# An antibody Fv against an IS6 family transposase

Our target was an IS6 family transposase from Enterobacterales.

Target sequence: MNPFKGRHFQRDIILWAVRWYCKYGISYRELQEMLAERGVNVDHSTIYRWVQRYAPEMEKRLRWVLA

Starting Fv, numbered sequentially along each chain: VH: QVQLVQSGAEVKKPGASVKVSCKGSGYIISDYAIHWVRQAPGQRLEWIGEIFAGIDVIRYNQKFKGRVTLTVDISASTAYMELSSLRSEDTAVYYCARYQNFTWNFDIWGQGTLVTVSS VL: DVVMTQSPLSLPVTPGEPASISCRSSQSVQDNPGNNLLNWYLQKPGQSPQLLIYGASNRFSGVPDRFSGSGSGTDFTLKISRVEAEDVGVYYCMQDDTSTITFGQGTKVEIK

Every structure and outcome here was computed, with each verdict drawn from a predicted interface and none from an experiment.

## The CDR3 loops and their neighbours

With heavy F102->L + light D96->E, the predicted association with the target seemed to deteriorate. In the parent, heavy F102 lay against target Q10, V42 and W50, while light D96 made a salt bridge to target R53 and a backbone hydrogen bond to R49. The variant could not be placed reliably, so we could not tell whether the missing ring or the longer acid was responsible.

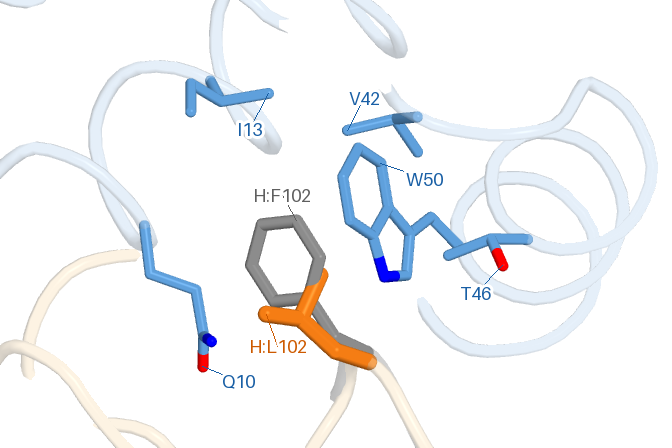
Heavy F102->L, with the old side chain in gray, the new one in orange, and target residues including Q10, V42 and W50 in blue. Only one of the repeated predictions is pictured each time, with dashes for its possible hydrogen bonds; the text counts only contacts that most of the models share.

Given heavy Q100->D + light N32->P, binding was expected to improve, and this variant became the parent. Heavy D100 kept the hydrogen bond to target Q10, while light P32 traded a hydrogen bond to target Y48 for packing, as proline often does well against an aromatic ring. Elsewhere, heavy E50 gained contact with target Y54, and light D97 lost its salt bridge to target R49. Neither replacement could be credited alone.

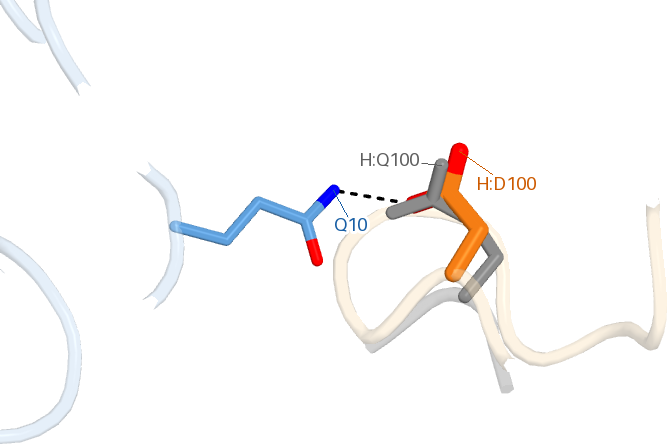
Heavy Q100->D beside target Q10.

Where heavy S30->I + light D96->N was made, predicted affinity fell sharply. Heavy S30 had hydrogen-bonded to target R11, and light D96 had paired with target R49 and R53. Isoleucine has no hydroxyl and asparagine no charge, so both plausibly served those arginines less well, though there was no dependable structure to confirm it.

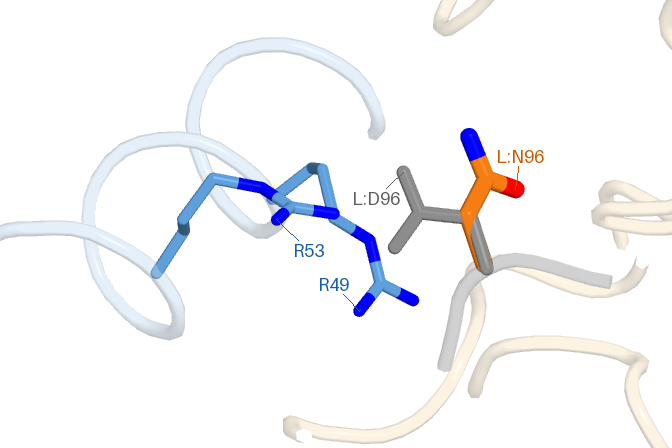
Light D96->N near target R49 and R53.

## Around target R61, R49 and R11

Once heavy D56->Y was made, the modelled interaction stayed about as in the parent. Tyrosine still rested against target R61 but gave up the salt bridge and backbone hydrogen bond. That suggested the charge pair was dispensable here. The parent was kept.

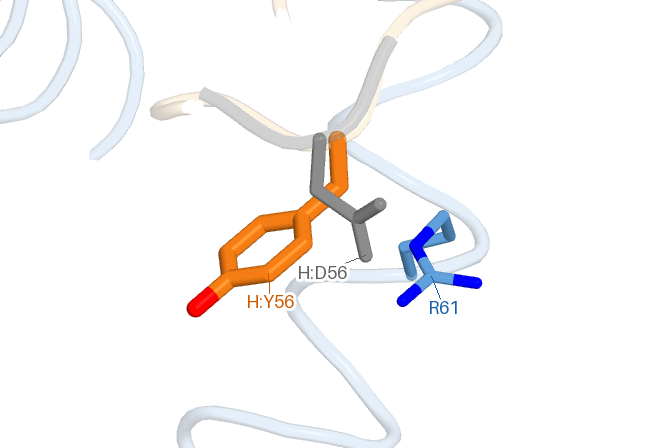
Heavy D56->Y beside target R61.

For the light L37->F variant, computed affinity held roughly steady. The ring leaned on target R49 as leucine had, while light P32 lost contact with target Y48 and light P33 with target S45. The extra bulk apparently bought nothing overall, and leucine stayed.

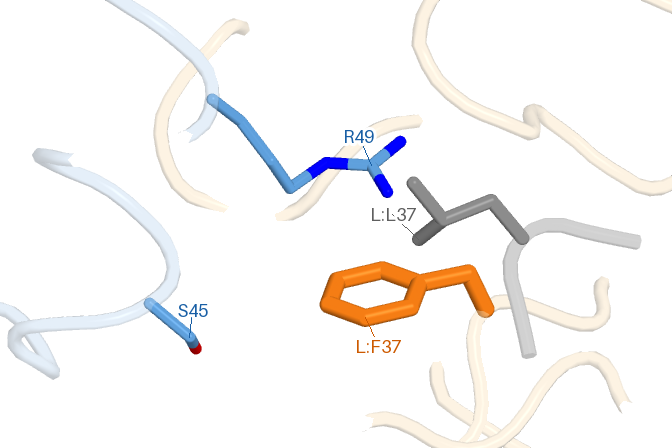
Light L37->F with target S45 and R49.

With heavy D31->I + heavy R59->W, the modelled association seemed to weaken. Heavy I31 touched the target from H8 through R11 but lacked the aspartate's salt bridge and backbone hydrogen bond to R11. Heavy W59 removed a positive charge from beside target R53, yet scarcely reached that residue. Light T98 also came away from target R49 and Q52. Any relief from repulsion was presumably outweighed by the losses.

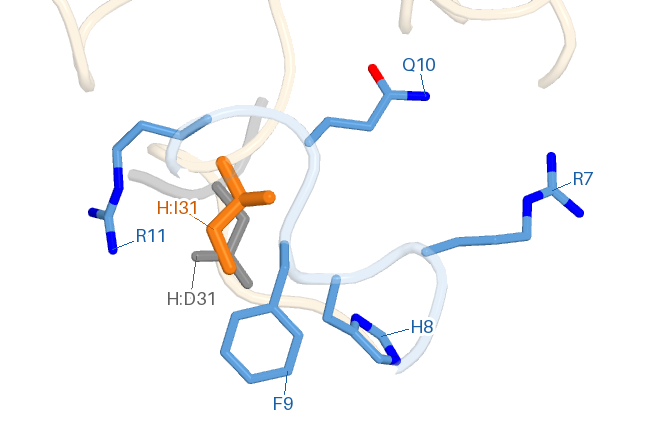
Heavy D31->I along target residues R7 through R11.

Given heavy W104->F, we had a prediction of improved binding, and the replacement was carried forward. Tryptophan had sat against target T46 and R49. Phenylalanine kept both and also reached target W50, although heavy F102 lost touch with target I13. Because this replacement came alone, it could take the credit, and the smaller ring probably fitted this helical surface better.

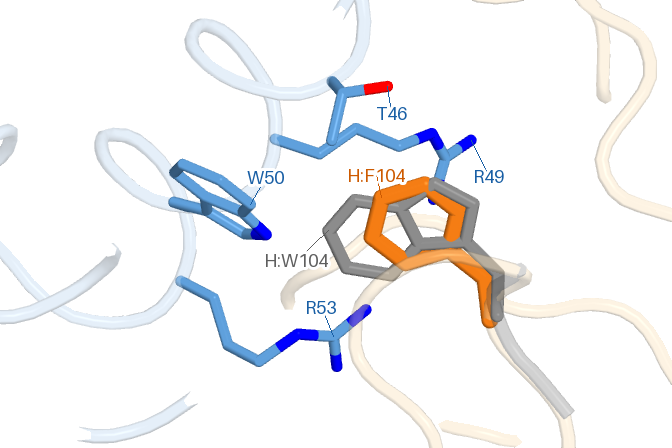
Heavy W104->F among target T46, R49, W50 and R53.

## The light chain opposite target R49 and R53

Where light D31->W was made, predicted affinity dropped steeply. The aspartate had formed a salt bridge with target R49, which tryptophan only grazed. The effects reached the other chain too: heavy D31 parted from target F9, and heavy E50 from target Y54. The small acid may therefore have helped position the whole Fv.

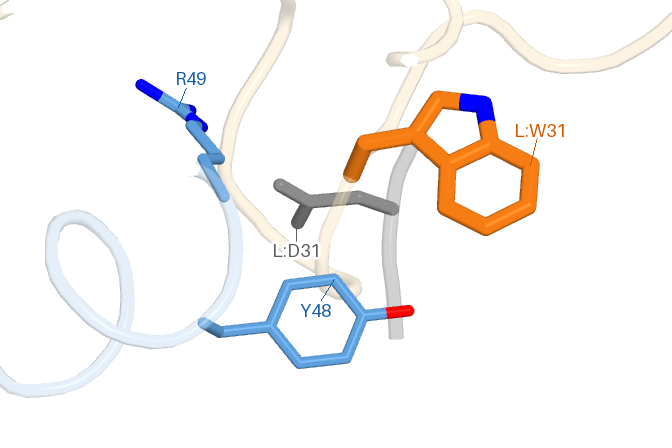
Light D31->W near target Y48 and R49.

Once light L37->E + light T98->H was made, the computed interaction was undermined. Light E37 kept the packing against target R49 and added a salt bridge, and light D97 paired with the same arginine. Light H98, however, found no stable partner, whereas threonine had touched target Q52. The contacts did not fully explain the decline, but they showed that added salt bridges were no guarantee of a gain.

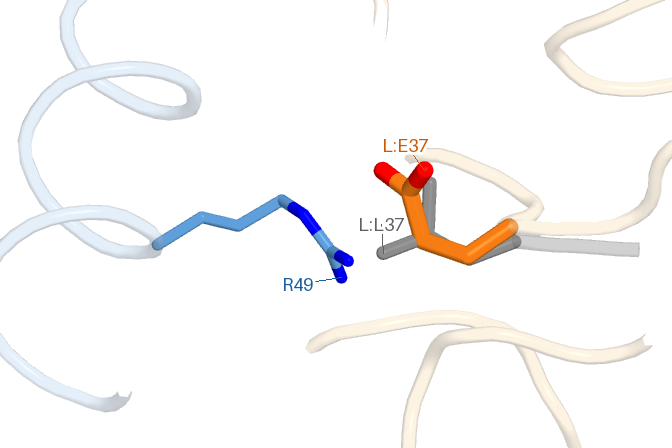
Light L37->E beside target R49.

For the light D31->E + light D96->I variant, predicted affinity declined greatly. Light E31 hardly met target R49 and light I96 hardly met target R53, so the salt bridges at both positions were gone. Heavy Y99 also lost its hydrogen bond to target R53. Notice that glutamate kept the charge and still lost its pairing. Length may have mattered, though the accompanying isoleucine clouded that reading.

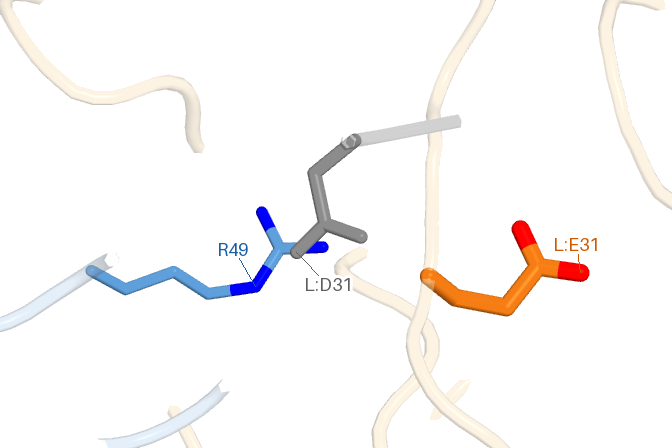
Light D31->E near target R49, with the old binder laid onto the new pose.

## Heavy CDR2 and light CDR1

With heavy F52->N + light D31->N, the predicted association seemed to deteriorate severely. Heavy F52 had covered target R11, I14 and Y54, a surface that a small amide would probably fill poorly. Light N31, in turn, had no charge to offer target R49. No trustworthy arrangement of the complex emerged, so these remained inferences from the parent.

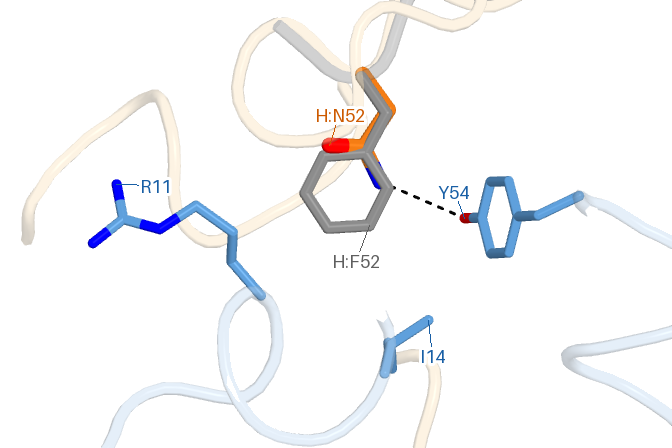
Heavy F52->N among target R11, I14 and Y54.

Given heavy D56->E + light P33->Y, the expected binding improved, and both replacements passed into the parent. Light Y33 kept proline's contacts with target S45 and Y48 and extended to H44, while light T98 gained contact with target R53. Heavy E56 held only the backbone hydrogen bond to target R61. The tyrosine's broader surface was an appealing explanation, but no variant isolated it.

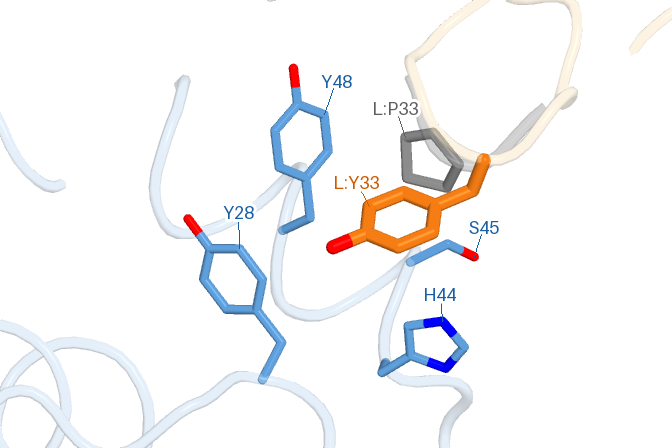
Light P33->Y with target Y28, H44, S45 and Y48.

## The patch around target I14, W50 and Y54

Where heavy N101->R + light P32->E was made, modelled affinity fell a long way. Heavy N101 had nestled among target I14, W50 and Y54, hydrogen-bonding to Y54 through its side chain and to Q10 and W50 through its backbone. Arginine may have been too large for that space, and glutamate may have spoiled the packing of light P32 against target Y48. The variant's placement was too uncertain to say.

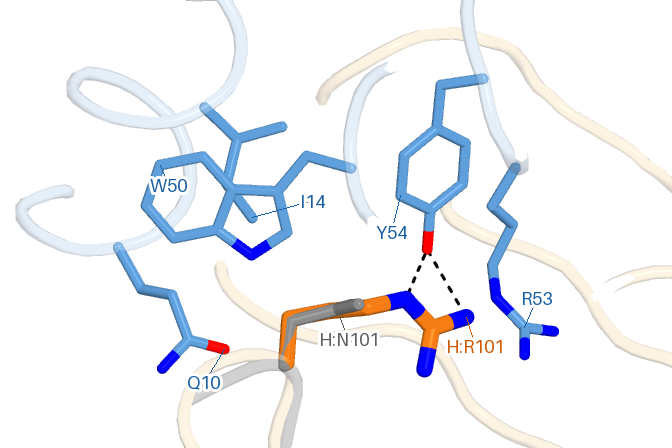
Heavy N101->R among target Q10, I14, W50, R53 and Y54.

Once heavy N101->G + light N35->R was made, the predicted interaction was weakened. Glycine preserved the backbone hydrogen bonds but lost everything the asparagine side chain had supplied, and heavy E50 also let go of target Y54. Light R35 kept a hydrogen bond to target S45 and added one to T46. A reasonable reading was that this addition could not make up for an emptied central patch.

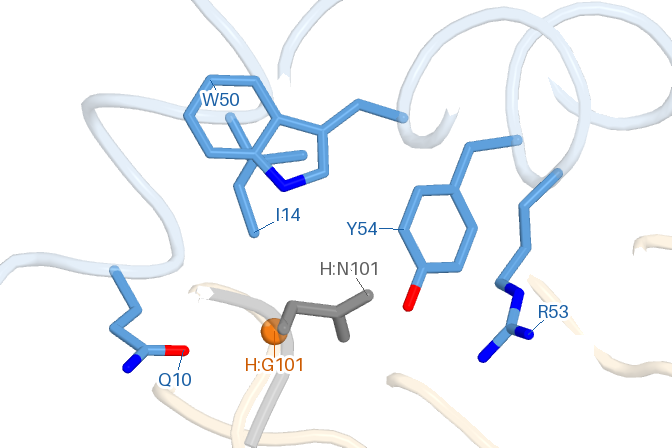
Heavy N101->G with target Q10, I14, W50, R53 and Y54.

For the heavy F52->Y variant, computed affinity was essentially unchanged. The ring still lay on target R11, I14 and Y54, and its hydroxyl hydrogen-bonded to the backbone of R11. Meanwhile, heavy D31 lost its own backbone bond to that residue, so the gain and loss may have cancelled. The parent kept phenylalanine.

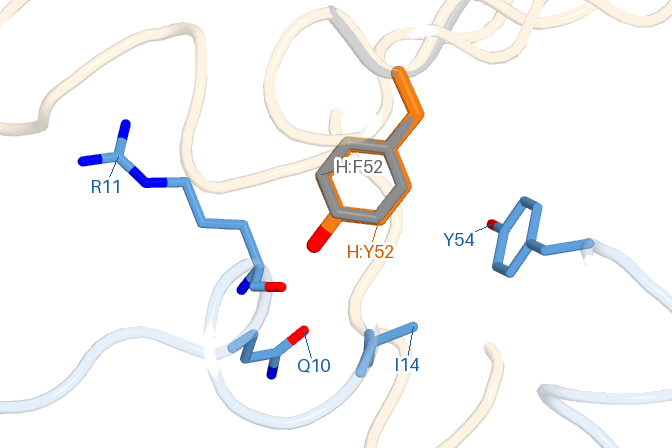
Heavy F52->Y near target Q10, R11, I14 and Y54.

## Along the target from H44 to R61

With light D31->N + light Y33->A, the modelled association seemed to worsen. Light N31 touched target Y48 instead of pairing with R49, and light A33 reached only target S45, leaving H44 and Y48. Heavy CDR1 shifted its contacts as well, gaining target R7 and H8 while losing its polar bonds to R11. Lost charge and lost aromatic surface could both have contributed.

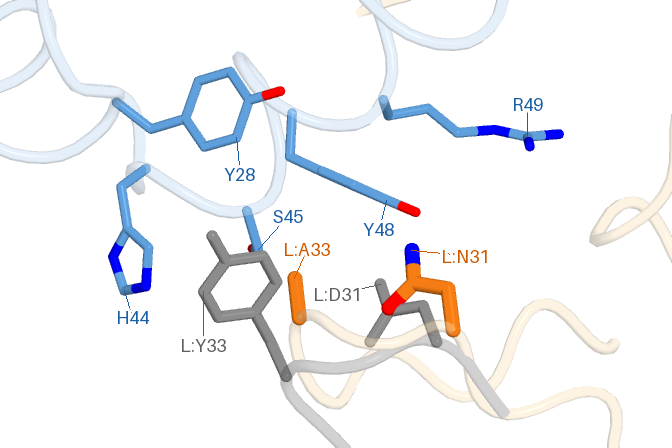
Light D31->N + light Y33->A with target Y28, H44, S45, Y48 and R49.

Given heavy F102->V + heavy F104->R, binding was expected to be greatly diminished. Heavy V102 retained target Q10 but no longer reached V42 or W50. Heavy R104 lost target T46 and W50 and brought a positive charge close to R49. Taking both rings off target W50 while adding repulsion probably accounted for the size of the drop.

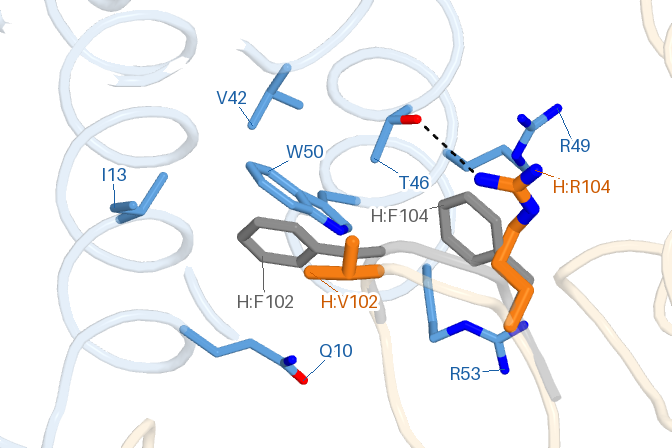
Heavy F102->V + heavy F104->R with target residues including Q10, V42, T46, R49 and W50.

Where heavy E56->K + light D31->N was made, predicted affinity slipped. Heavy K56 lost the backbone hydrogen bond and only brushed target R61, a residue of like charge. Light N31 made little contact with target Y48 or R49. Although light D96 picked up a salt bridge to target R49, light T98 left target Q52 and R53. The cost could not be divided between the replacements.

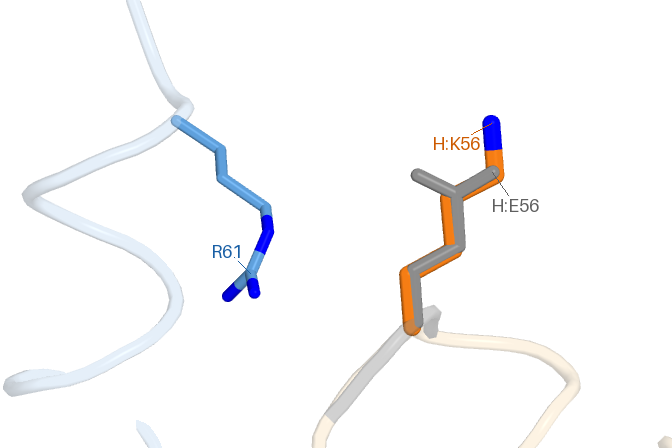
Heavy E56->K beside target R61.

## The whole interface

The best design overall carried heavy D56->E + heavy Q100->D + heavy W104->F + light N32->P + light P33->Y. It was predicted to bind far better than the start, and its interface was modelled with confidence.

Final Fv: VH: QVQLVQSGAEVKKPGASVKVSCKGSGYIISDYAIHWVRQAPGQRLEWIGEIFAGIEVIRYNQKFKGRVTLTVDISASTAYMELSSLRSEDTAVYYCARYDNFTFNFDIWGQGTLVTVSS VL: DVVMTQSPLSLPVTPGEPASISCRSSQSVQDPYGNNLLNWYLQKPGQSPQLLIYGASNRFSGVPDRFSGSGSGTDFTLKISRVEAEDVGVYYCMQDDTSTITFGQGTKVEIK

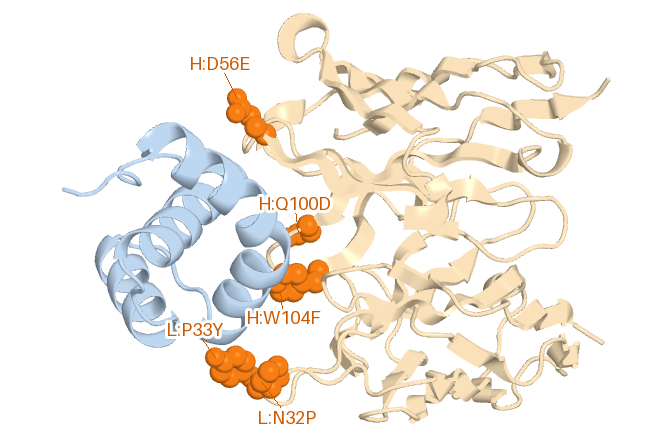
The whole final complex, with the target in pale blue, the binder in pale orange, and side chains that differ from the start as orange spheres.

So what did this target want from a binder? In the centre, the predictions favored aromatic rings around a small polar residue. Phenylalanines at heavy 102 and 104 met target W50, with phenylalanine preferred to tryptophan at 104. Either phenylalanine or tyrosine served at heavy 52, and asparagine at heavy 101 supplied both packing and hydrogen bonds.

Opposite target R49 and R53, they favored aspartates at light 31 and 96. Every variant that replaced either fared worse, although only light 31 was changed alone. On the evidence of paired replacements, they also favored proline at light 32 and tyrosine at light 33 against target Y48, and serine at heavy 30 and aspartate at heavy 31 beside target R11. There was more latitude at heavy 56, which accepted tyrosine, and at light 37, which accepted phenylalanine.

The predictions argued against stripping the central rings, making heavy 101 much larger or smaller, neutralizing or lengthening the aspartates at light 31 and 96, and placing new positive charges beside the target's arginines.